Q: A leucine on one strand of the target, a proteinase inhibitor, marks a site that also takes in helix and loop residues. What does a nanobody need to bind there?

The target is: MSDCRGKNSWPELKGTEGDAAVRIIERENRFVDAQIVLEGTIVTQDFRCDRVRVWVDTNGIVTRVPQIG

The starting nanobody is: EVQLVESGGGLVQPGGSLTLSCAASGFTIGIDFMAWYRQAPGKKRELVAGILDNGRTIYMDSVKGRFTISRDNAKNSVYLQMNSLRAEDTAVYYCAAATRTEHRFRRYWGQGTLVTVSS

Backbone model:
Amino acid sequence: MSDCRGKNSWPELKGTEGDAAVRIIERENRFVDAQIVLEGTIVTQDFRCDRVRVWVDTNGIVTRVPQIG
Amino acid sequence: EVQLVESGGGLVQPGGSLTLSCAASGFTIGIDFMAWYRQAPGKKRELVAGILDNGRTIYMDSVKGRFTISRDNAKNSVYLQMNSLRAEDTAVYYCAAATRTEHRFRRYWGQGTLVTVSS
């Protein structure tokens, strides 16, 4: 369970362009930094309330529901 | 300015081999992903093989076991060893590089090099 502030998940952004998704996320929750991550990248297993990872395929298209974490 | 320079394309008989090379220059940040795509006439451009900066590779199913991608991160270069070539491998092969910042994903293309597999 998260006690992070604001909107915490963006199911509507799956399948959209990653650059646009980042802009929307940061507009809708000003407490987070949205970060593009290419599928296949090894990432840390920590949890952060101020981060939304935007996973993209090799074409830059969002592949997972972006969420705080 | 960013440049991707391909070399190594040509005419080869079925069963033959070619090595494609691509040198990237002008990048001011690290290159997250380098790849070879191909496009045959009347077909969509498709990913053939790709390699992340951590060495992880991706291959399309039809080339697994025949093609090997490698990269030299110090030189920002990517190579595709193509063995056991078939007529279906005939295409223009494009080198691609992808970079990301926290907020942007950018993809860059070379001019392409033609590979023709014909008896």
């Amino acid at each position: 369970m998260s006690d992070c502030r604001g909107k915490n998940s963006w199911p509507e952004l799956k399948g959209t362009e990653g650059d646009a998704a980042v802009r929307i996320i940061e507009r809708e929750n000003r407490f987070v930094d949205a970060q593009i991550v290419l599928e296949g990248t090894i990432v840390t297993q920590d949890f952060r309330c101020d981060r939304v990872r935007v996973w993209v395929d090799t074409n830059g298209i969002v592949t997972r529901v972006p969420q705080i974490g | 300015e960013v440049q991707l320079v391909e070399s190594g394309g040509g005419l080869v008989q079925p069963g033959g081999s070619l090595t494609l090379s691509c040198a990237a220059s002008g990048f001011t940040i690290g290159i997250d992903f380098m790849a070879w795509y191909r496009q045959a006439p009347g077909k969509k451009r498709e990913l053939v093989a790709g390699i992340l900066d951590n060495g992880r590779t991706i291959y399309m199913d039809s080339v697994k076991g025949r093609f090997t991608i490698s990269r030299d991160n110090a030189k920002n270069s990517v190579y595709l060893q193509m063995n056991s070539l078939r007529a279906e491998d005939t295409a223009v092969y494009y080198c691609a590089a992808a970079t990301r910042t926290e907020h942007r994903f950018r993809r860059y293309w070379g001019q392409g090099t033609l590979v023709t597999v014909s008896s």

A: Comparing each variant with the baseline, the best design so far, gives an idea. All structures here are computed, and the outcomes come from assessing their interfaces, not from measurement. Numbering runs sequentially along each chain, without an antibody scheme, and mutations are always in the binder.

Q: What does p.Asp32Ser/p.Arg100Lys do, in CDR1 and CDR3?

A: It underperforms the starting design in silico. The pair removes a negative charge and exchanges one basic side chain for another. Neither design can be placed reliably on the target, so contacts offer no explanation. The start remains the baseline.

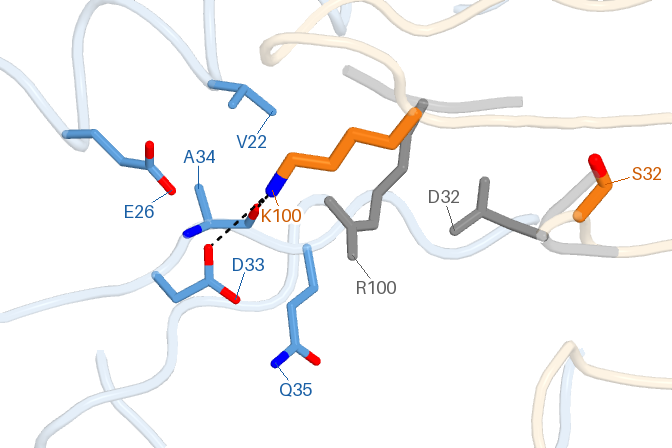
The p.Asp32Ser/p.Arg100Lys variant near target Glu26, Asp33 and Gln35, with the old binder laid onto the new pose, old side chains gray, new ones orange and target residues blue. Each close-up shows one of several predicted models, with close polar atoms joined by dashes; the text follows the consensus of the predictions, so the two can differ.

Q: And p.Glu102Pro/p.His103Lys, both in CDR3?

A: This variant is predicted to bind far more tightly and becomes the baseline. The binder now takes a well-defined position. Its Pro102 rests against target Gln35 and makes a backbone-to-backbone hydrogen bond with target Ile36. Its Lys103 forms salt bridges with target Glu26 and Asp33 and hydrogen-bonds to the backbone of target Ala34. Losing an acid and gaining a base plausibly suits this acidic patch, and proline may stiffen the loop, but neither mutation can be credited separately.

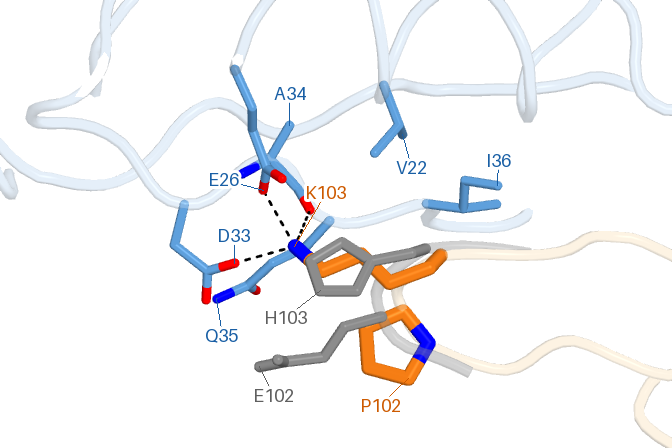
The p.Glu102Pro/p.His103Lys pair with target Glu26, Asp33, Ala34, Gln35 and Ile36.

Q: How does p.Asp32Thr fare in CDR1?

A: It underperforms heavily in silico. Binder Asp32 only grazes target Leu38, yet with threonine the whole binding arrangement becomes uncertain. So faint a contact does not explain a loss this large.

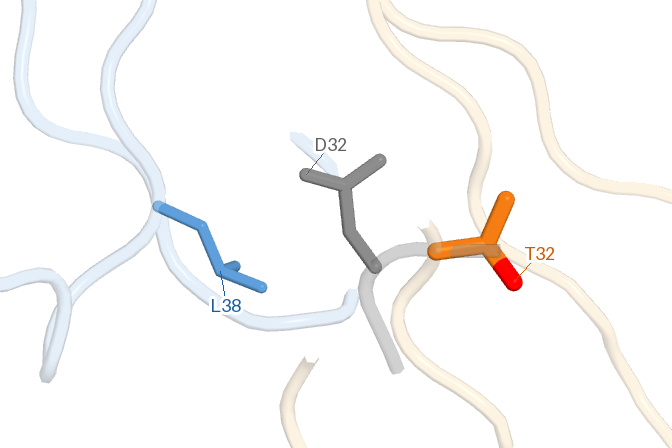
The p.Asp32Thr mutation beside target Leu38.

Q: What about its neighbor, p.Phe33Arg?

A: Much weaker binding is predicted. The binder's Phe33 ring lies against target Leu38 and Thr58, whereas the arginine variant finds no dependable placement. A charged group is probably a poor partner for the leucine side chain and the threonine methyl.

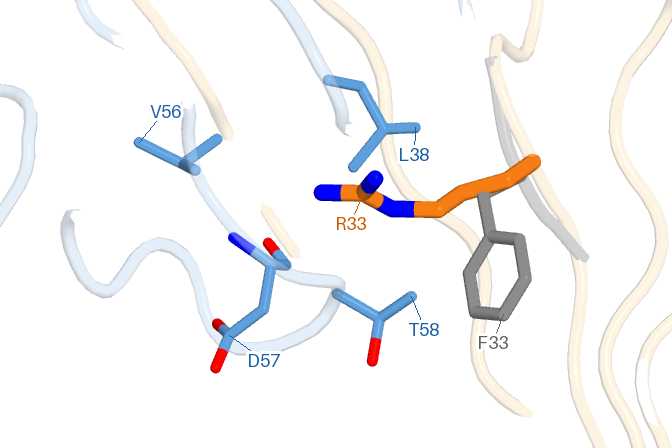
The p.Phe33Arg variant laid onto the earlier design's pose, with target Leu38, Val56, Asp57 and Thr58.

Q: What comes of the opposite exchange in CDR3, p.Arg104Phe?

A: It underperforms the baseline in silico. Arginine and phenylalanine alike just brush target Asp19 and Ile36, so the ring gains no real packing. A loose attraction to the aspartate may be lost, though the contacts do not settle it.

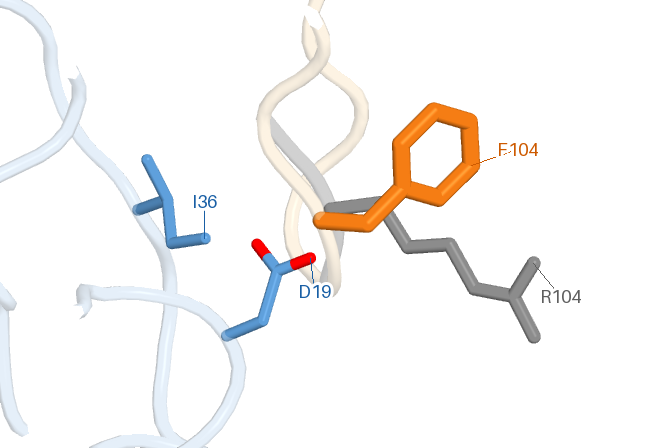
The p.Arg104Phe mutation with target Asp19 and Ile36.

Q: In CDR2, what is the effect of p.Leu52Phe?

A: Predicted binding is about the same, and the baseline keeps leucine. Binder Leu52 sits against target Leu38 and Gly40, while phenylalanine meets target Leu38 and Thr58. Binder Arg56 also loses its packing on target Gly40 and its hydrogen bond to that backbone, so gains and losses may cancel.

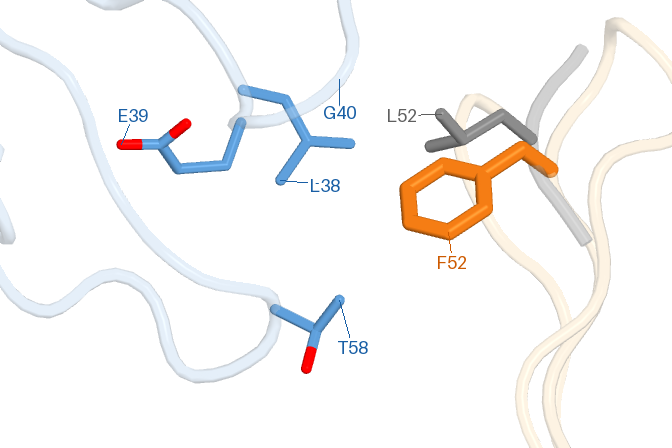
The p.Leu52Phe mutation among target Leu38, Glu39, Gly40 and Thr58.

Q: How does p.Phe33Ser compare?

A: It is predicted to bind more weakly. The small, polar serine scarcely reaches target Leu38 and Thr58, both of which the ring covers. The likely cost is lost nonpolar packing.

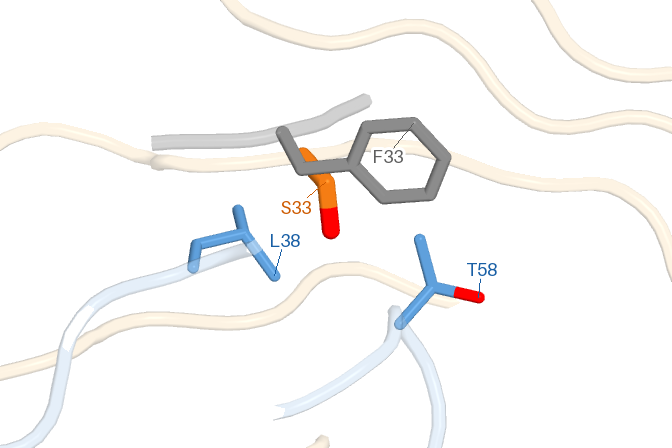
The p.Phe33Ser mutation with target Leu38 and Thr58.

Q: And p.Arg106Thr in CDR3?

A: It comes out roughly level in silico and is not carried forward. Binder Arg106 forms a salt bridge with target Asp19, while threonine makes no lasting contact. Binder Phe105 picks up packing against target Leu38, so either that compensates or the bridge contributes little.

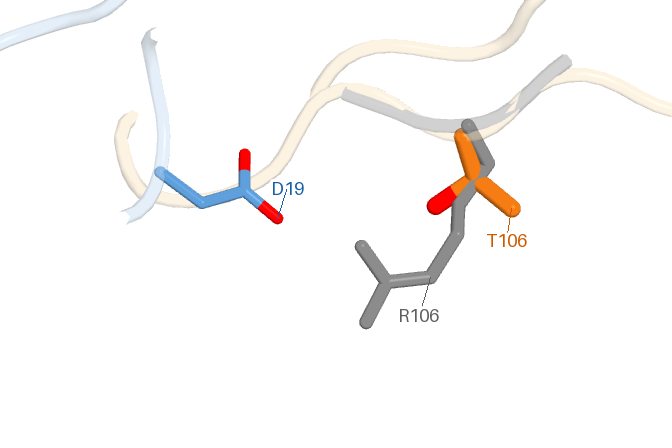
The p.Arg106Thr mutation beside target Asp19.

Q: What happens with p.Lys103Tyr/p.Arg104Tyr in the same loop?

A: The pair underperforms by a wide margin in silico, and the binder no longer has a clear position. Tyrosine cannot replace the salt bridges from binder Lys103 to target Glu26 and Asp33, and the charge of binder Arg104 near target Asp19 goes too. Removing positive charge from beside these acids probably hurts, but each mutation's share is unknown.

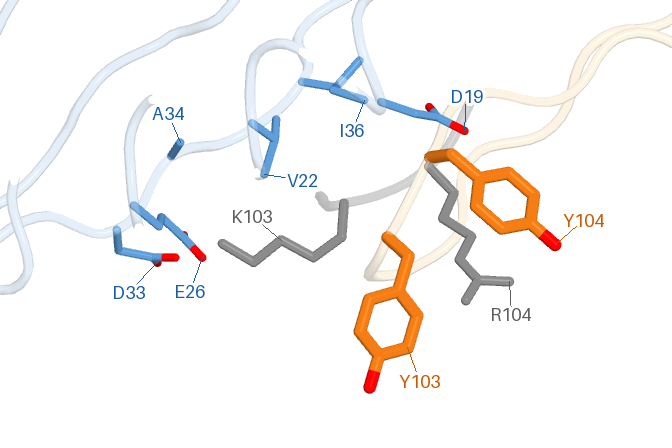
The p.Lys103Tyr/p.Arg104Tyr variant laid onto the earlier design's pose, with target Asp19, Glu26, Asp33 and Ile36.

Q: Where does p.Arg100Val rank, also in CDR3?

A: It outperforms the baseline greatly in silico and replaces it. Binder Arg100 lies against target Ile36 and hydrogen-bonds to its backbone. Valine gives up that bond but nestles against both Ile36 and Leu38 of the target, suggesting that a compact hydrophobic side chain suits this strand. Elsewhere, binder Arg107 gains a hydrogen bond to the backbone of target Thr58, while binder Phe105 loses its packing against target Val56.

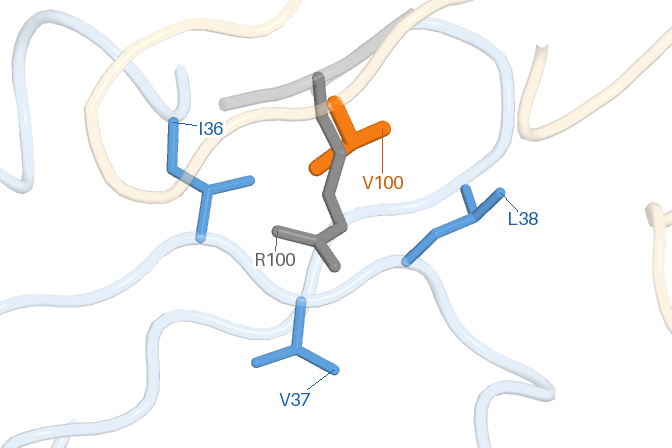
The p.Arg100Val mutation with target Ile36, Val37 and Leu38.

Q: What does p.Asn54Asp do in CDR2?

A: The prediction is weaker binding. Binder Asn54 hydrogen-bonds to the backbone of target Gly40, and aspartate holds no stable contact, perhaps because it lacks the amide's hydrogen-bond donor. Packing also disappears between binder Phe33 and target Leu38, and between binder Leu52 and target Gly40.

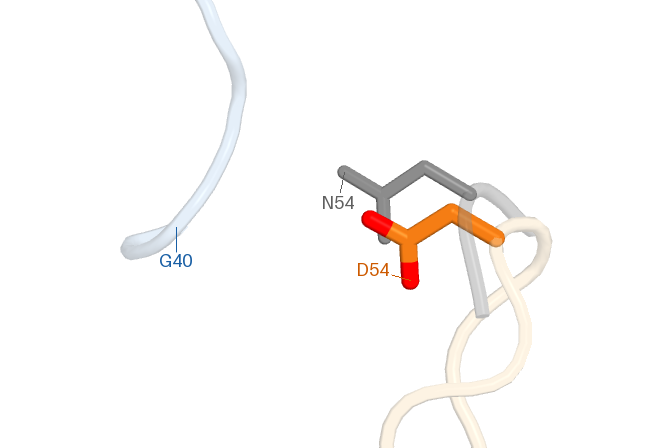
The p.Asn54Asp mutation beside target Gly40.

Q: How about p.Phe33Tyr/p.Pro102Met?

A: In silico, this variant underperforms. Tyrosine keeps the ring's contacts with target Leu38 and Thr58, and methionine keeps proline's packing against target Gln35 and backbone bond with target Ile36. Binder Tyr37 even gains a hydrogen bond to target Asn59. The contacts do not explain the decline or show which mutation causes it.

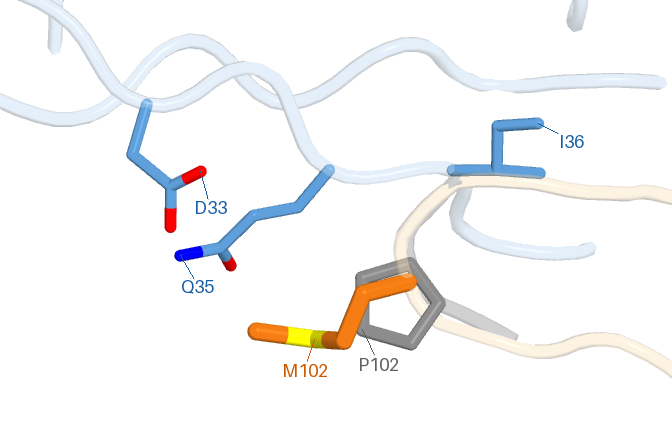
The p.Pro102Met mutation with target Asp33, Gln35 and Ile36.

Q: What is predicted for p.Phe105His in CDR3?

A: It is expected to bind far more weakly. Binder Phe105 lies across the target loop at Thr58, Asn59 and Gly60, with its backbone hydrogen-bonded to target Asp19. Histidine keeps most of this but trades the Thr58 packing for a hydrogen bond to that residue's backbone, and binder Arg107 loses its own bond there. The loop seems to prefer a larger, nonpolar ring.

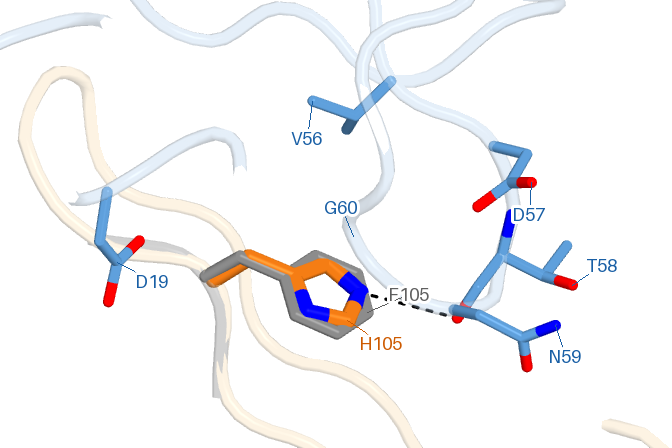
The p.Phe105His mutation with target Asp19, Thr58, Asn59 and Gly60.

Q: And p.Phe33Leu in CDR1?

A: Tighter binding is predicted, so this becomes the baseline. Leucine keeps the packing against target Thr58 and gives up target Leu38. Meanwhile Tyr37, in the binder's framework, gains hydrogen bonds to target Asn59 and to the side chain and backbone of target Thr58. A smaller side chain that is still hydrophobic may let that target loop settle closer to the framework.

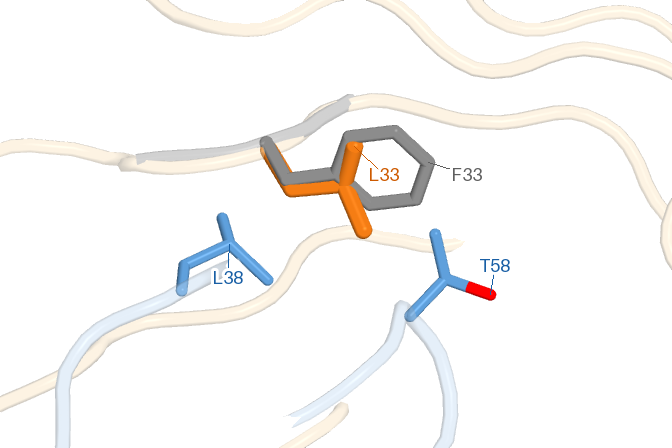
The p.Phe33Leu mutation with target Leu38 and Thr58.

Q: From there, what does p.Leu33Lys do?

A: It underperforms sharply in silico. Lysine reaches target Leu38 as well as Thr58, but binder Tyr37 loses its bonds to target Asn59 and the Thr58 backbone, and binder Asn54 loses its bond to target Gly40. As with arginine, a long, charged side chain appears to fit poorly here.

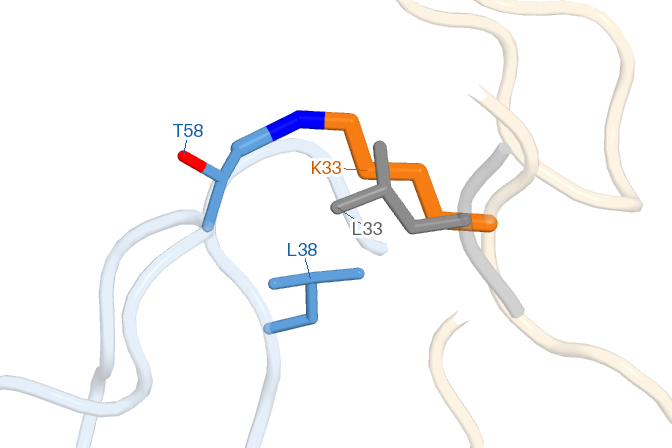
The p.Leu33Lys mutation with target Leu38 and Thr58.

Q: How does p.Asp32Leu turn out?

A: This variant is predicted to bind more weakly. Leucine presses against target Leu38, which aspartate hardly meets, but binder Asn54 loses its hydrogen bond to the backbone of target Gly40. Since the other replacements also fare poorly, aspartate may help shape the binder's loop.

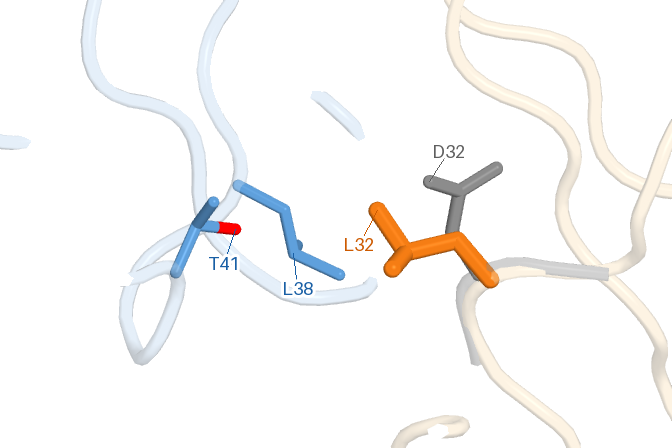
The p.Asp32Leu mutation with target Leu38 and Thr41.

Q: What about p.Leu33Met/p.Phe105Arg?

A: It underperforms severely in silico. In the baseline, both binder residues lean on the target loop around Thr58, and with both changed no convincing placement emerges. Exchanging the ring for a charge could be costly, but methionine's part cannot be separated out.

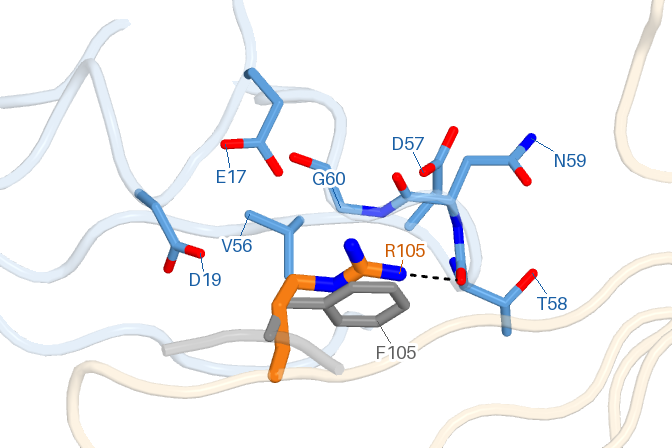
The p.Phe105Arg mutation with target Glu17, Asp19, Thr58, Asn59 and Gly60.

Q: And the combination p.Asn54Asp/p.Phe105Arg?

A: Binding is predicted to be far weaker, and the binder sits differently. Its Asp54 forms a salt bridge with target Arg30, while its Arg105 lies against target Glu26 and Arg30 and hydrogen-bonds to the latter's backbone. These contacts apparently do not make up for the old ones at target Gly40, Asp19 and the Thr58 loop.

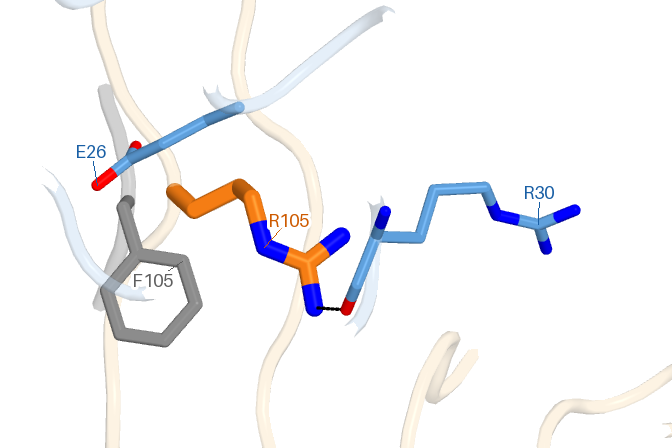
The p.Phe105Arg mutation near target Glu26 and Arg30, with the old binder laid onto the new pose.

Q: What is the effect of p.Arg104Lys?

A: Predicted binding is essentially unchanged, and the baseline keeps arginine. Either side chain only skims target Asp19 and Ile36. Taken with the phenylalanine variant, this suggests that positive charge matters more here than exact shape.

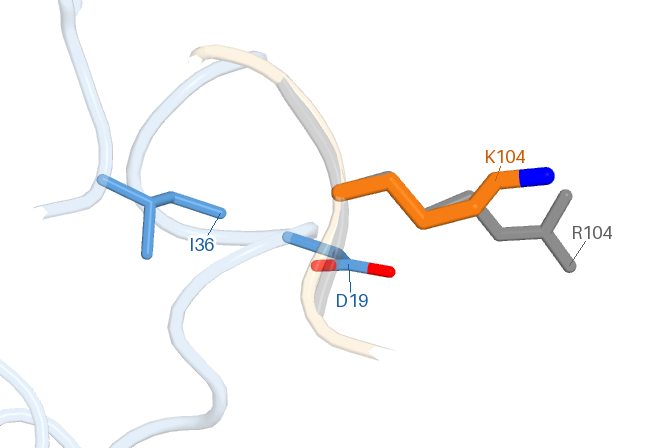
The p.Arg104Lys mutation with target Asp19 and Ile36.

Q: Which design ranks highest overall?

A: The one carrying p.Phe33Leu/p.Arg100Val/p.Glu102Pro/p.His103Lys. It is predicted to bind far more tightly than the start, with a confidently modelled interface.

Its sequence is: EVQLVESGGGLVQPGGSLTLSCAASGFTIGIDLMAWYRQAPGKKRELVAGILDNGRTIYMDSVKGRFTISRDNAKNSVYLQMNSLRAEDTAVYYCAAATVTPKRFRRYWGQGTLVTVSS

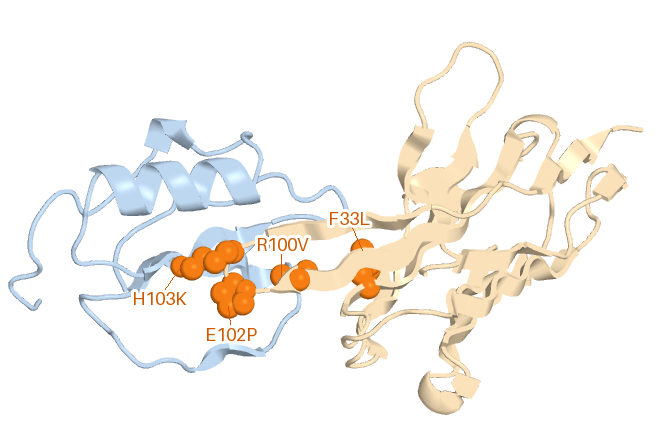
The whole final complex, with the target pale blue, the binder pale orange and the side chains that differ from the start as orange spheres.

Q: So what does this target want from a binder?

A: In CDR3, the predictions favor a compact hydrophobic Val100 against target Ile36, Pro102 pairing its backbone with the same strand, and a positive Lys103 reaching target Glu26 and Asp33. They also favor the nonpolar ring of binder Phe105 on the target loop from Thr58 to Gly60. Binder Leu33, hydrophobic and moderate in size, meets that loop too, and binder Tyr37 and Arg107 hydrogen-bond to it. In CDR2, Leu52 covers target Leu38, while Asn54 and Arg56 bond to the backbone of target Gly40.

The binder has some latitude, tolerating phenylalanine at 52, lysine at 104 or threonine at 106. The predictions argue against replacing its Asp32, putting a basic or tiny residue at 33 or an acid at 54, removing the positive charges at 103 and 104, or placing a polar or charged side chain at 105.